# Interface substitutions in a minibinder against a Bacillaceae DUF4303 protein

The starting design is a 63-residue helical minibinder with an arginine-rich second helix and no reliably predicted position on its target, a DUF4303 domain-containing protein from Bacillaceae. All structures and binding effects described here are computed, and none was measured.

Target sequence: MEIYEYLDQIQIELLNHSWQEIEIKYYSLCSKLAGEKQAKRIQNINLDSFQNKLKDTFSAALHIADKNSAATVYFEYDMDNDWQSIFYICDEYTELSEEDDDWASDWNSEIEGPDLKEFASIYAENGFDATEKALGTTLYLIIRTVTVFGKIVETAKNHIPICIGFHDQDPIMRIQE

Starting binder sequence: SLEEYRELREQLEEAIAEYREIARRFAAAGLLGSRRFRAFHARFRRRARHLIRQIDAVLEAAQ

Co-folded model of the target and the binder:
Amino acid sequence: MEIYEYLDQIQIELLNHSWQEIEIKYYSLCSKLAGEKQAKRIQNINLDSFQNKLKDTFSAALHIADKNSAATVYFEYDMDNDWQSIFYICDEYTELSEEDDDWASDWNSEIEGPDLKEFASIYAENGFDATEKALGTTLYLIIRTVTVFGKIVETAKNHIPICIGFHDQDPIMRIQE
Amino acid sequence: SLEEYRELREQLEEAIAEYREIARRFAAAGLLGSRRFRAFHARFRRRARHLIRQIDAVLEAAQ
Repeated sequence: MEIYEYLDQIQIELLNHSWQEIEIKYYSLCSKLAGEKQAKRIQNINLDSFQNKLKDTFSAALHIADKNSAATVYFEYDMDNDWQSIFYICDEYTELSEEDDDWASDWNSEIEGPDLKEFASIYAENGFDATEKALGTTLYLIIRTVTVFGKIVETAKNHIPICIGFHDQDPIMRIQE
Repeated sequence: SLEEYRELREQLEEAIAEYREIARRFAAAGLLGSRRFRAFHARFRRRARHLIRQIDAVLEAAQ
């Protein structure tokens, strides 16, 4: 199964399963494809600092989005650049079903988010998906990033579309629509 | 400014050249219908649109 088929499954699972079920699935997949040592290595990285910074910057992004009557907030992280991240506040949005993410090409404001150098270091060892080890590793790194953000979004009171994706991801994942 | 315009134009031309080369390789492999190529194409489209909007902004500021 190719990485883009897994990314499609993740989008469905974000809408239909608990965060815990998703985390268990992709830990298990990483253990199978990359080995239990790698899966435990990724699982054991403490994300408290990343989560706290992400919560603060997301709250700021929502405030700006409200003031600007924005259509969506899009959180982008860059796997090739220390997991550095940006919140884009966008004036346009089209639903996932339209299969066109052109709304992400333009924004009225941006806020620098946190980085996650530990994930970027692990990602750099294996790359995107050239081997089974890379495939399992990349998917689990993505999942831990997405679920941390998804939990933050779930606890915030907001009603606009919220999206997340790594740099160059297509389609961009929807946390909520 | 003229310098901003030149820099943006060079970035756009480089992106187009990269796209053409990679698309040529996918075409030769019979993979233009692949999910990987579609993702690459979408990335290029978003990057190009962003650069074009920046160029338009620079040209409007020169009026």

Each candidate is made from, and compared with, the best design so far, called the reference.

## 1. Binder positions 38 and 49

Arginine 38 to phenylalanine and arginine 49 to lysine alter second-helix residues with no established target partners. The candidate is a poorer predicted binder and is set aside. Its placement stays uncertain, so contacts cannot explain the decline.

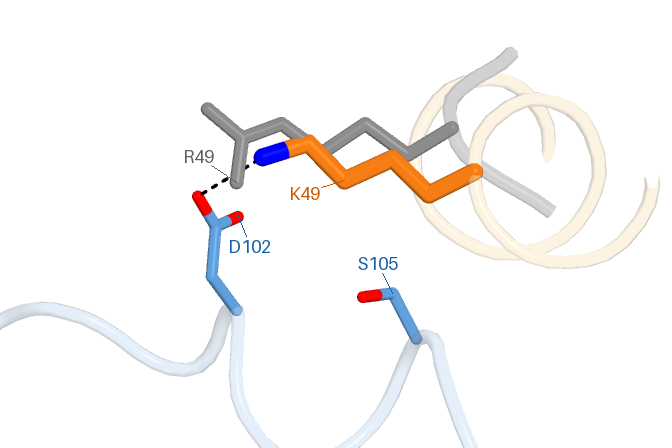
Arginine 49 to lysine is shown with the old side chain gray, the new one orange, and target Asp102 and Ser105 blue. Dashes in these pictures mark polar contacts in a single prediction; the discussion ignores those that don't recur across predictions.

## 2. Binder positions 35 and 43

Arginine 35 to glutamate and arginine 43 to isoleucine fall in the same helix, again without known contacts. The result is a poorer predicted binder, also lacking a settled position. Losing positive charge may be unfavorable against this acidic target.

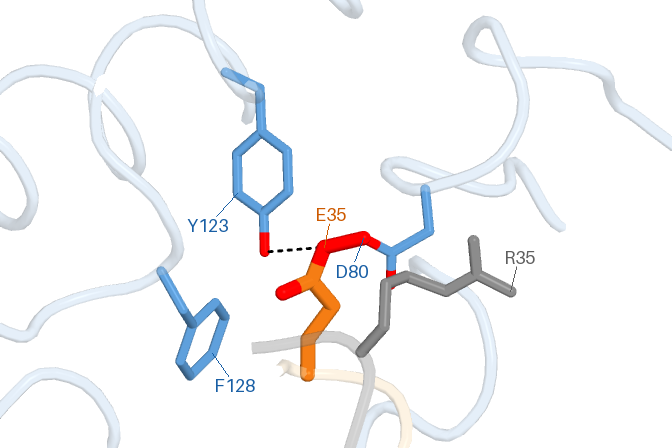
Arginine 35 to glutamate appears with target Asp80, Tyr123 and Phe128, the old binder overlaid on the new pose.

## 3. Binder positions 39 and 46

Alanine 39 to tyrosine and arginine 46 to leucine change second-helix residues whose partners are undefined. This pair gives a poorer predicted binder. No dependable interface emerges to show whether added bulk or lost charge is responsible.

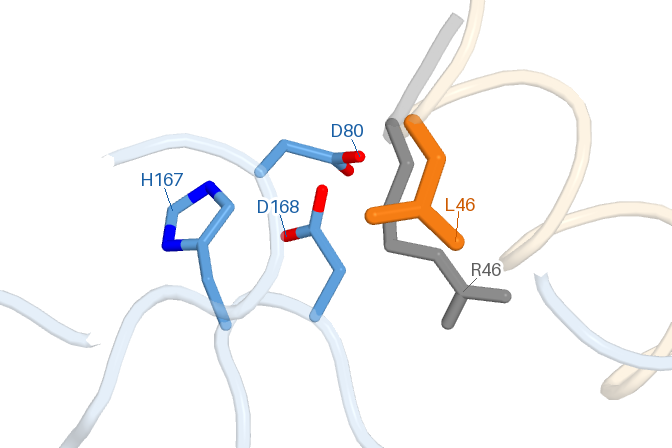
Arginine 46 to leucine appears with target Asp80, His167 and Asp168, the old binder overlaid on the new pose.

## 4. Binder positions 1 and 49

Serine 1 to methionine, at the amino terminus, accompanies arginine 49 to lysine; neither original residue has assignable contacts. The candidate is a comparable predicted binder, and the starting design remains the reference. Exchanging one basic side chain for another at position 49 seems insufficient to settle the placement.

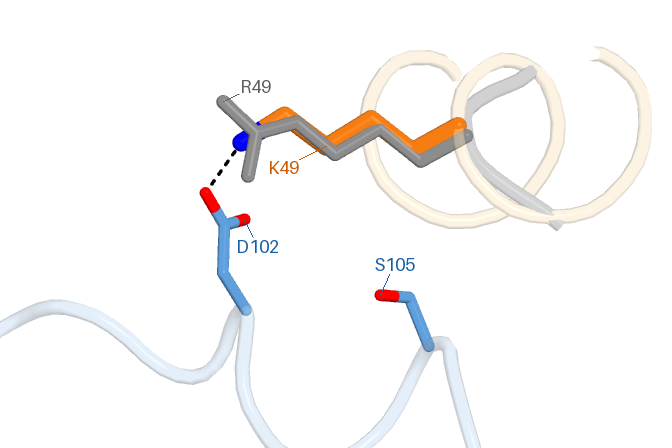
Arginine 49 to lysine is drawn with target Asp102 and Ser105.

## 5. Binder positions 36 and 39

Arginine 36 to glutamate and alanine 39 to arginine rearrange charge over one helical turn with unknown partners. A poorer predicted binder results. Its orientation is unresolved, leaving both charge reversal and crowding as possible causes.

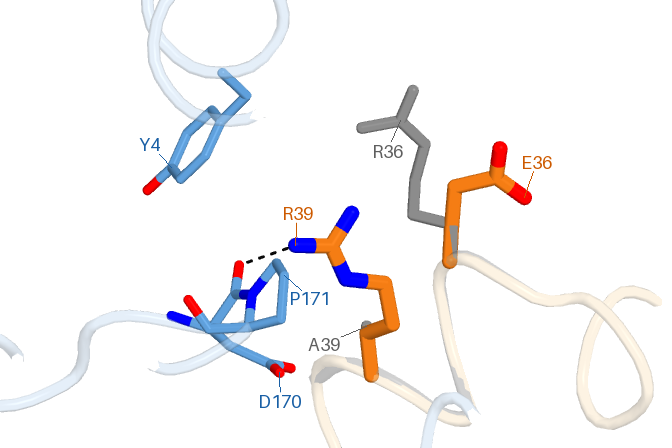
Arginine 36 to glutamate and alanine 39 to arginine appear with target Tyr4, Asp170 and Pro171, the old binder overlaid on the new pose.

## 6. Binder positions 42 and 43

Alanine 42 to glycine and arginine 43 to glutamate affect second-helix neighbors without defined contacts. The candidate is a poorer predicted binder and cannot be placed reliably. Glycine may loosen the helix, and glutamate may be repelled by target carboxylates.

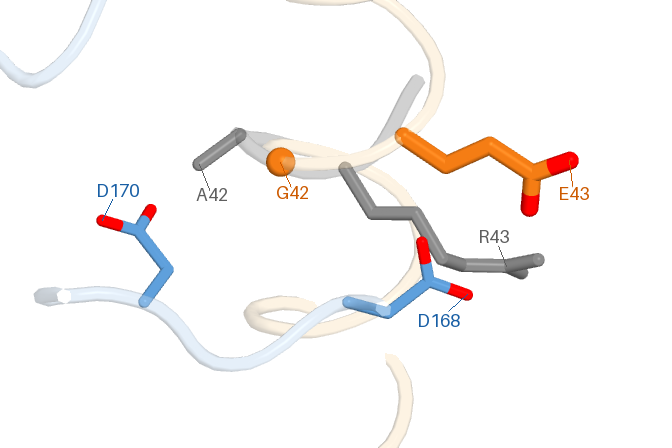
Alanine 42 to glycine and arginine 43 to glutamate are drawn with target Asp168 and Asp170.

## 7. Binder positions 35 and 49

Arginine 35 to glutamate is paired with arginine 49 to glycine, both at sites with undetermined partners. Together they make a poorer predicted binder. Without a trustworthy pose, reduced positive charge and a less stable helix are only tentative explanations.

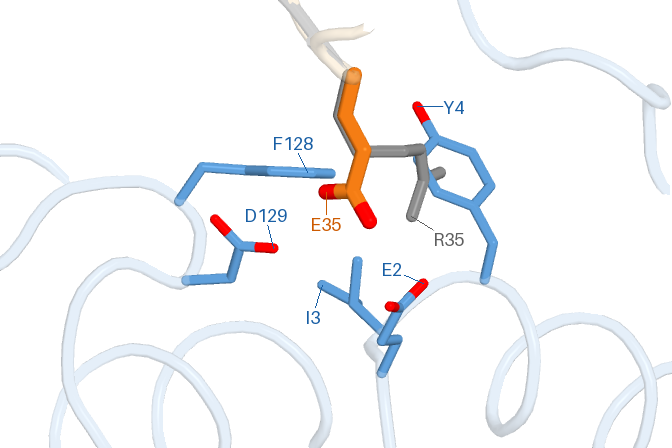
Arginine 35 to glutamate appears with target Tyr4, Phe128 and Asp129, the old binder overlaid on the new pose.

## 8. Binder positions 35 and 39

Arginine 35 to leucine and alanine 39 to phenylalanine add hydrophobic surface early in the second helix, where contacts are unassigned. This too is a poorer predicted binder, so the starting design is kept. The placement remains ambiguous and offers no structural explanation.

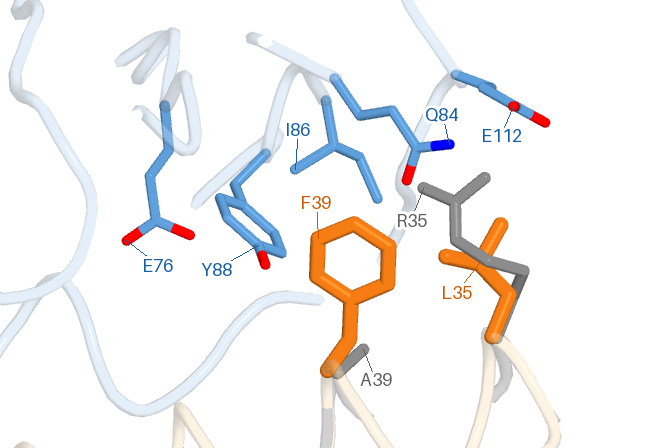
Arginine 35 to leucine and alanine 39 to phenylalanine appear with target Glu76, Ile86 and Tyr88, the old binder overlaid on the new pose.

## 9. Binder positions 40 and 49

Phenylalanine 40 to isoleucine joins arginine 49 to lysine, at second-helix sites with no established contacts. The candidate is a better predicted binder and becomes the reference, carrying both substitutions forward.

The binder now has a defined position. Its Lys49 rests against target Asp102 and forms a salt bridge with it, while its Ile40 makes no consistent target contact. Because Lys49 brought no gain in candidates 1 and 4, the smaller side chain at position 40 probably matters, alone or with the lysine. It may let the helix seat more easily.

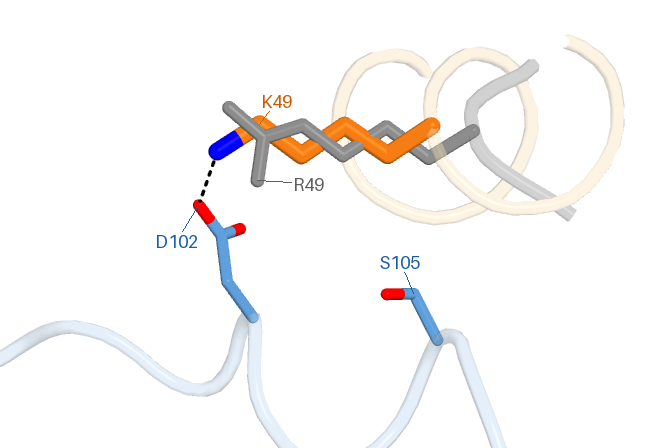
Arginine 49 to lysine is drawn with target Asp102 and Ser105.

## 10. Binder positions 38 and 47

The substitutions are arginine 38 to phenylalanine and arginine 47 to isoleucine. In the reference, Arg38 only grazes target Asp170, and Arg47 has no persistent partner. The outcome is a far better predicted binder, which becomes the reference.

Binder Phe38 lies against target Asp170, and binder Ile47 meets target Trp107, whose indole ring suits a hydrophobic neighbor. The binder also shifts. Its Arg36 trades a salt bridge with target Asp129 for one with Asp168 and settles against target Phe128. Binder Ala39 gains packing with target Asp168 as binder Arg43 loses it, and binder Ala42 leaves target Asp170.

The gain plausibly reflects both new packing and this repositioning, but neither substitution is isolated. Phe38 also occurred in candidate 1, so it does not guarantee improvement.

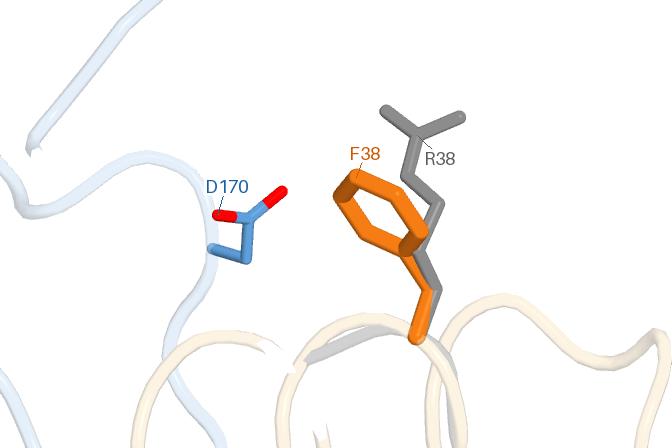
Arginine 38 to phenylalanine appears with target Asp170, the old binder overlaid on the new pose.

## 11. Binder positions 50 and 53

Histidine 50 to aspartate and arginine 53 to glutamine lie farther along the second helix. Binder His50 hydrogen-bonds to the backbone of target Ser105 and Trp107 and leans on that tryptophan. Binder Arg53 hydrogen-bonds to the same serine backbone and lies against target Asp106, forming a salt bridge.

The candidate is a far poorer predicted binder and is dropped. It has no clear placement, perhaps because glutamine cannot keep the salt bridge and aspartate brings negative charge toward an acidic loop.

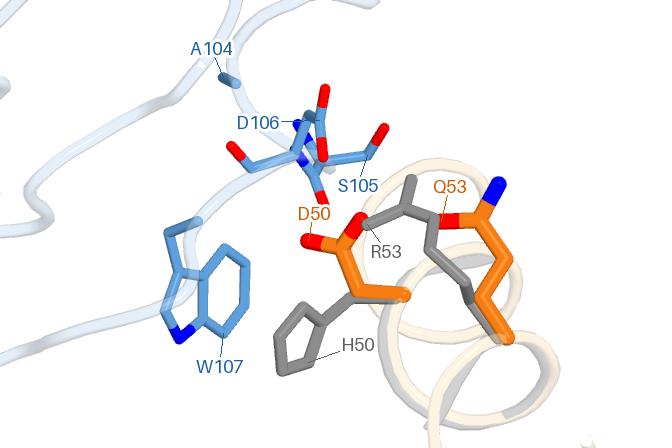
Histidine 50 to aspartate and arginine 53 to glutamine are overlaid on the reference pose with target Ser105, Asp106 and Trp107.

## 12. Binder positions 22 and 43

Isoleucine 22 to lysine is combined with arginine 43 to glycine. Binder Ile22, in the first helix, has no regular target contact, whereas binder Arg43 forms a salt bridge with target Glu76 and both touches and hydrogen-bonds to target His167.

A much poorer predicted binder results, with an uncertain orientation. Glycine cannot supply these side-chain interactions, and lysine might separately disturb packing between the binder's helices.

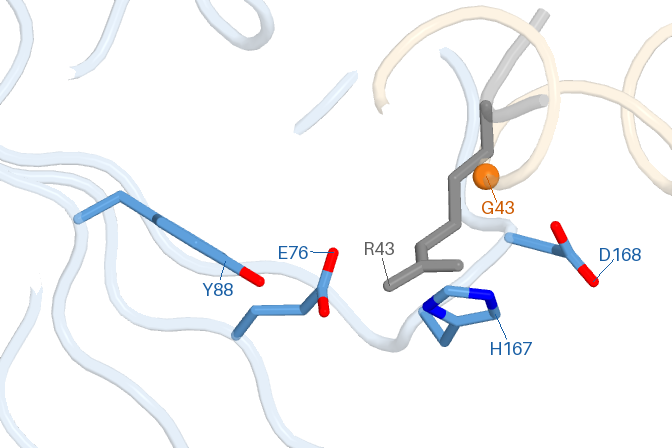
Arginine 43 to glycine is drawn with target Glu76, Tyr88, His167 and Asp168.

## 13. Binder positions 46 and 54

Arginine 46 to glutamine and glutamine 54 to arginine move a positive charge along the second helix. Binder Arg46 sits against target Ala104 and Ser105, while binder Gln54 just brushes target Trp107 and Asn108.

The exchange yields a far poorer predicted binder with no dependable pose. Since net charge is unchanged, the location of the arginine appears to matter.

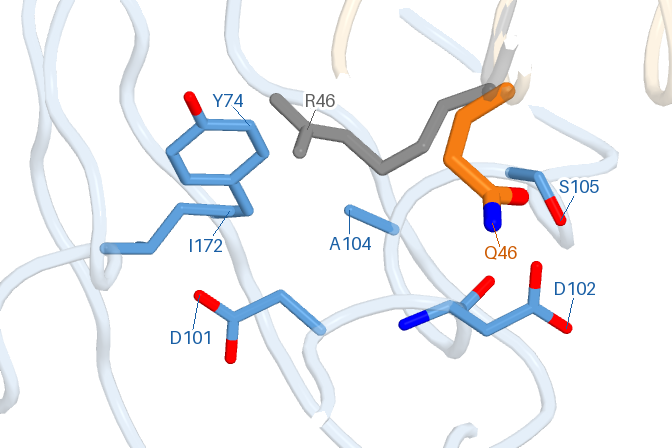
Arginine 46 to glutamine is overlaid on the reference pose with target Asp101, Asp102, Ala104 and Ser105.

## 14. Binder positions 36 and 50

This candidate combines arginine 36 to phenylalanine with histidine 50 to glutamate. Binder Arg36 contacts target Tyr4 and Phe128 and pairs with target Asp168; binder His50 engages target Ser105 and Trp107.

It is a much poorer predicted binder. It adopts a different pose in which neither new residue consistently reaches the target. Phenylalanine cannot form the salt bridge, and glutamate, like aspartate before it, probably suits the acidic surroundings of position 50 poorly.

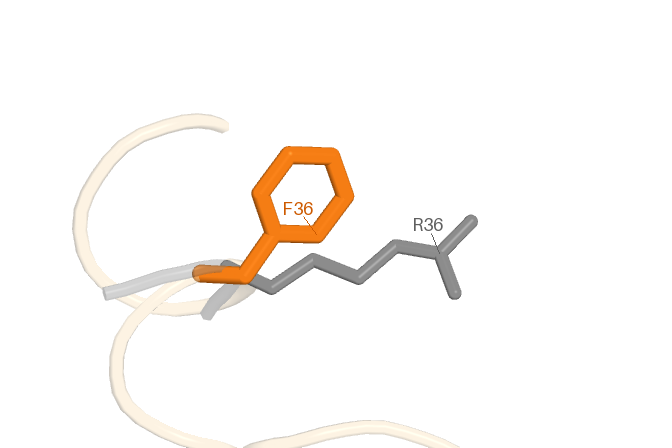
Arginine 36 to phenylalanine is shown with the old binder overlaid on the new pose and no target residue near enough to draw.

## 15. Binder positions 38 and 39

Phenylalanine 38 to isoleucine and alanine 39 to glycine shrink residues that rest on target Asp170 and Asp168, respectively. The pair produces a far poorer predicted binder whose position is unresolved. Reduced packing against this target loop and greater helix flexibility could each contribute.

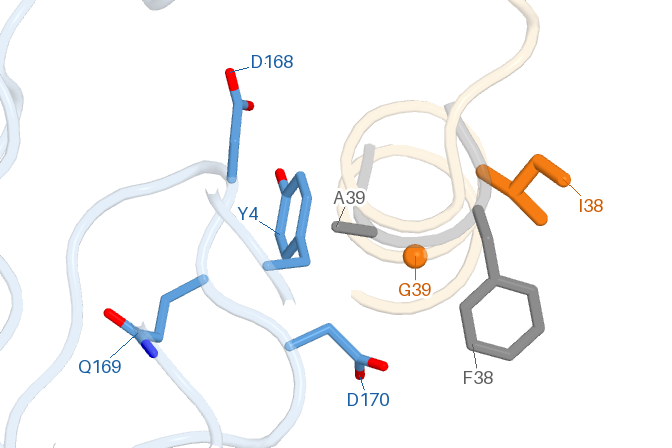
Phenylalanine 38 to isoleucine and alanine 39 to glycine are overlaid on the reference pose with target Tyr4, Asp168, Gln169 and Asp170.

## 16. Binder positions 35 and 38

Arginine 35 to tyrosine accompanies phenylalanine 38 to tyrosine. Binder Arg35 lies against target Tyr4, forms a salt bridge with target Asp8 and hydrogen-bonds to the backbone of target Asp170, the residue that binder Phe38 touches.

The candidate is a far poorer predicted binder and lacks a clear placement. Loss of the salt bridge is a plausible cause, although the added hydroxyl at position 38 may also fit badly.

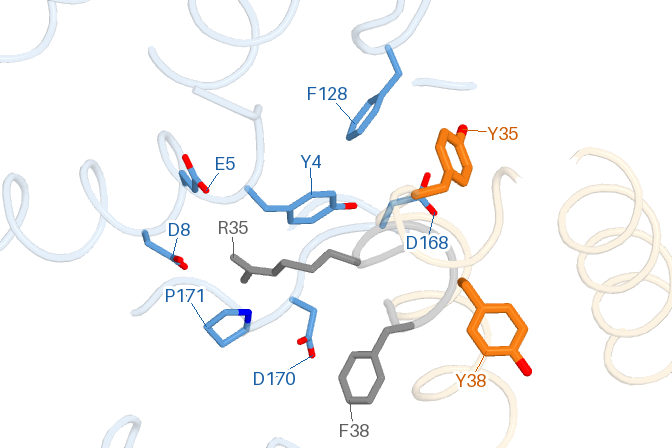
Arginine 35 to tyrosine and phenylalanine 38 to tyrosine are overlaid on the reference pose with target Tyr4, Asp8 and Asp170.

## The final design and what the predictions favor

Candidate 10 is the best design overall and a far better predicted binder than the start, from which it differs by Phe38, Ile40, Ile47 and Lys49.

Final binder sequence: SLEEYRELREQLEEAIAEYREIARRFAAAGLLGSRRFFAIHARFRRIAKHLIRQIDAVLEAAQ

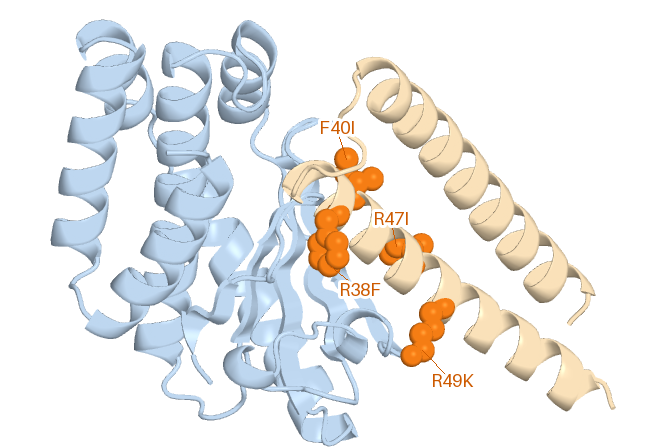
The final complex shows the target in pale blue and the binder in pale orange, with side chains that differ from the start as orange spheres.

The predictions favor a helix that places basic side chains opposite particular target carboxylates: binder Arg35, Arg36, Arg43, Lys49 and Arg53 pair with target Asp8, Asp168, Glu76, Asp102 and Asp106, respectively. Along the target stretch from Ala104 to Trp107, they favor a long arginine at binder position 46 and a hydrogen-bonding histidine at 50.

Among these polar residues, the preferred binder has nonpolar side chains of suitable size: aromatic Phe38 against target Asp170, small Ala39 and aliphatic Ile40 against target Asp168, and Ile47 against target Trp107.

The predictions disfavor acidic residues or glycine along this helix, bulky residues at position 39, and replacement of the arginines at 35, 36, 43, 46 and 53. Because substitutions were tested in pairs, each single-position preference remains an inference.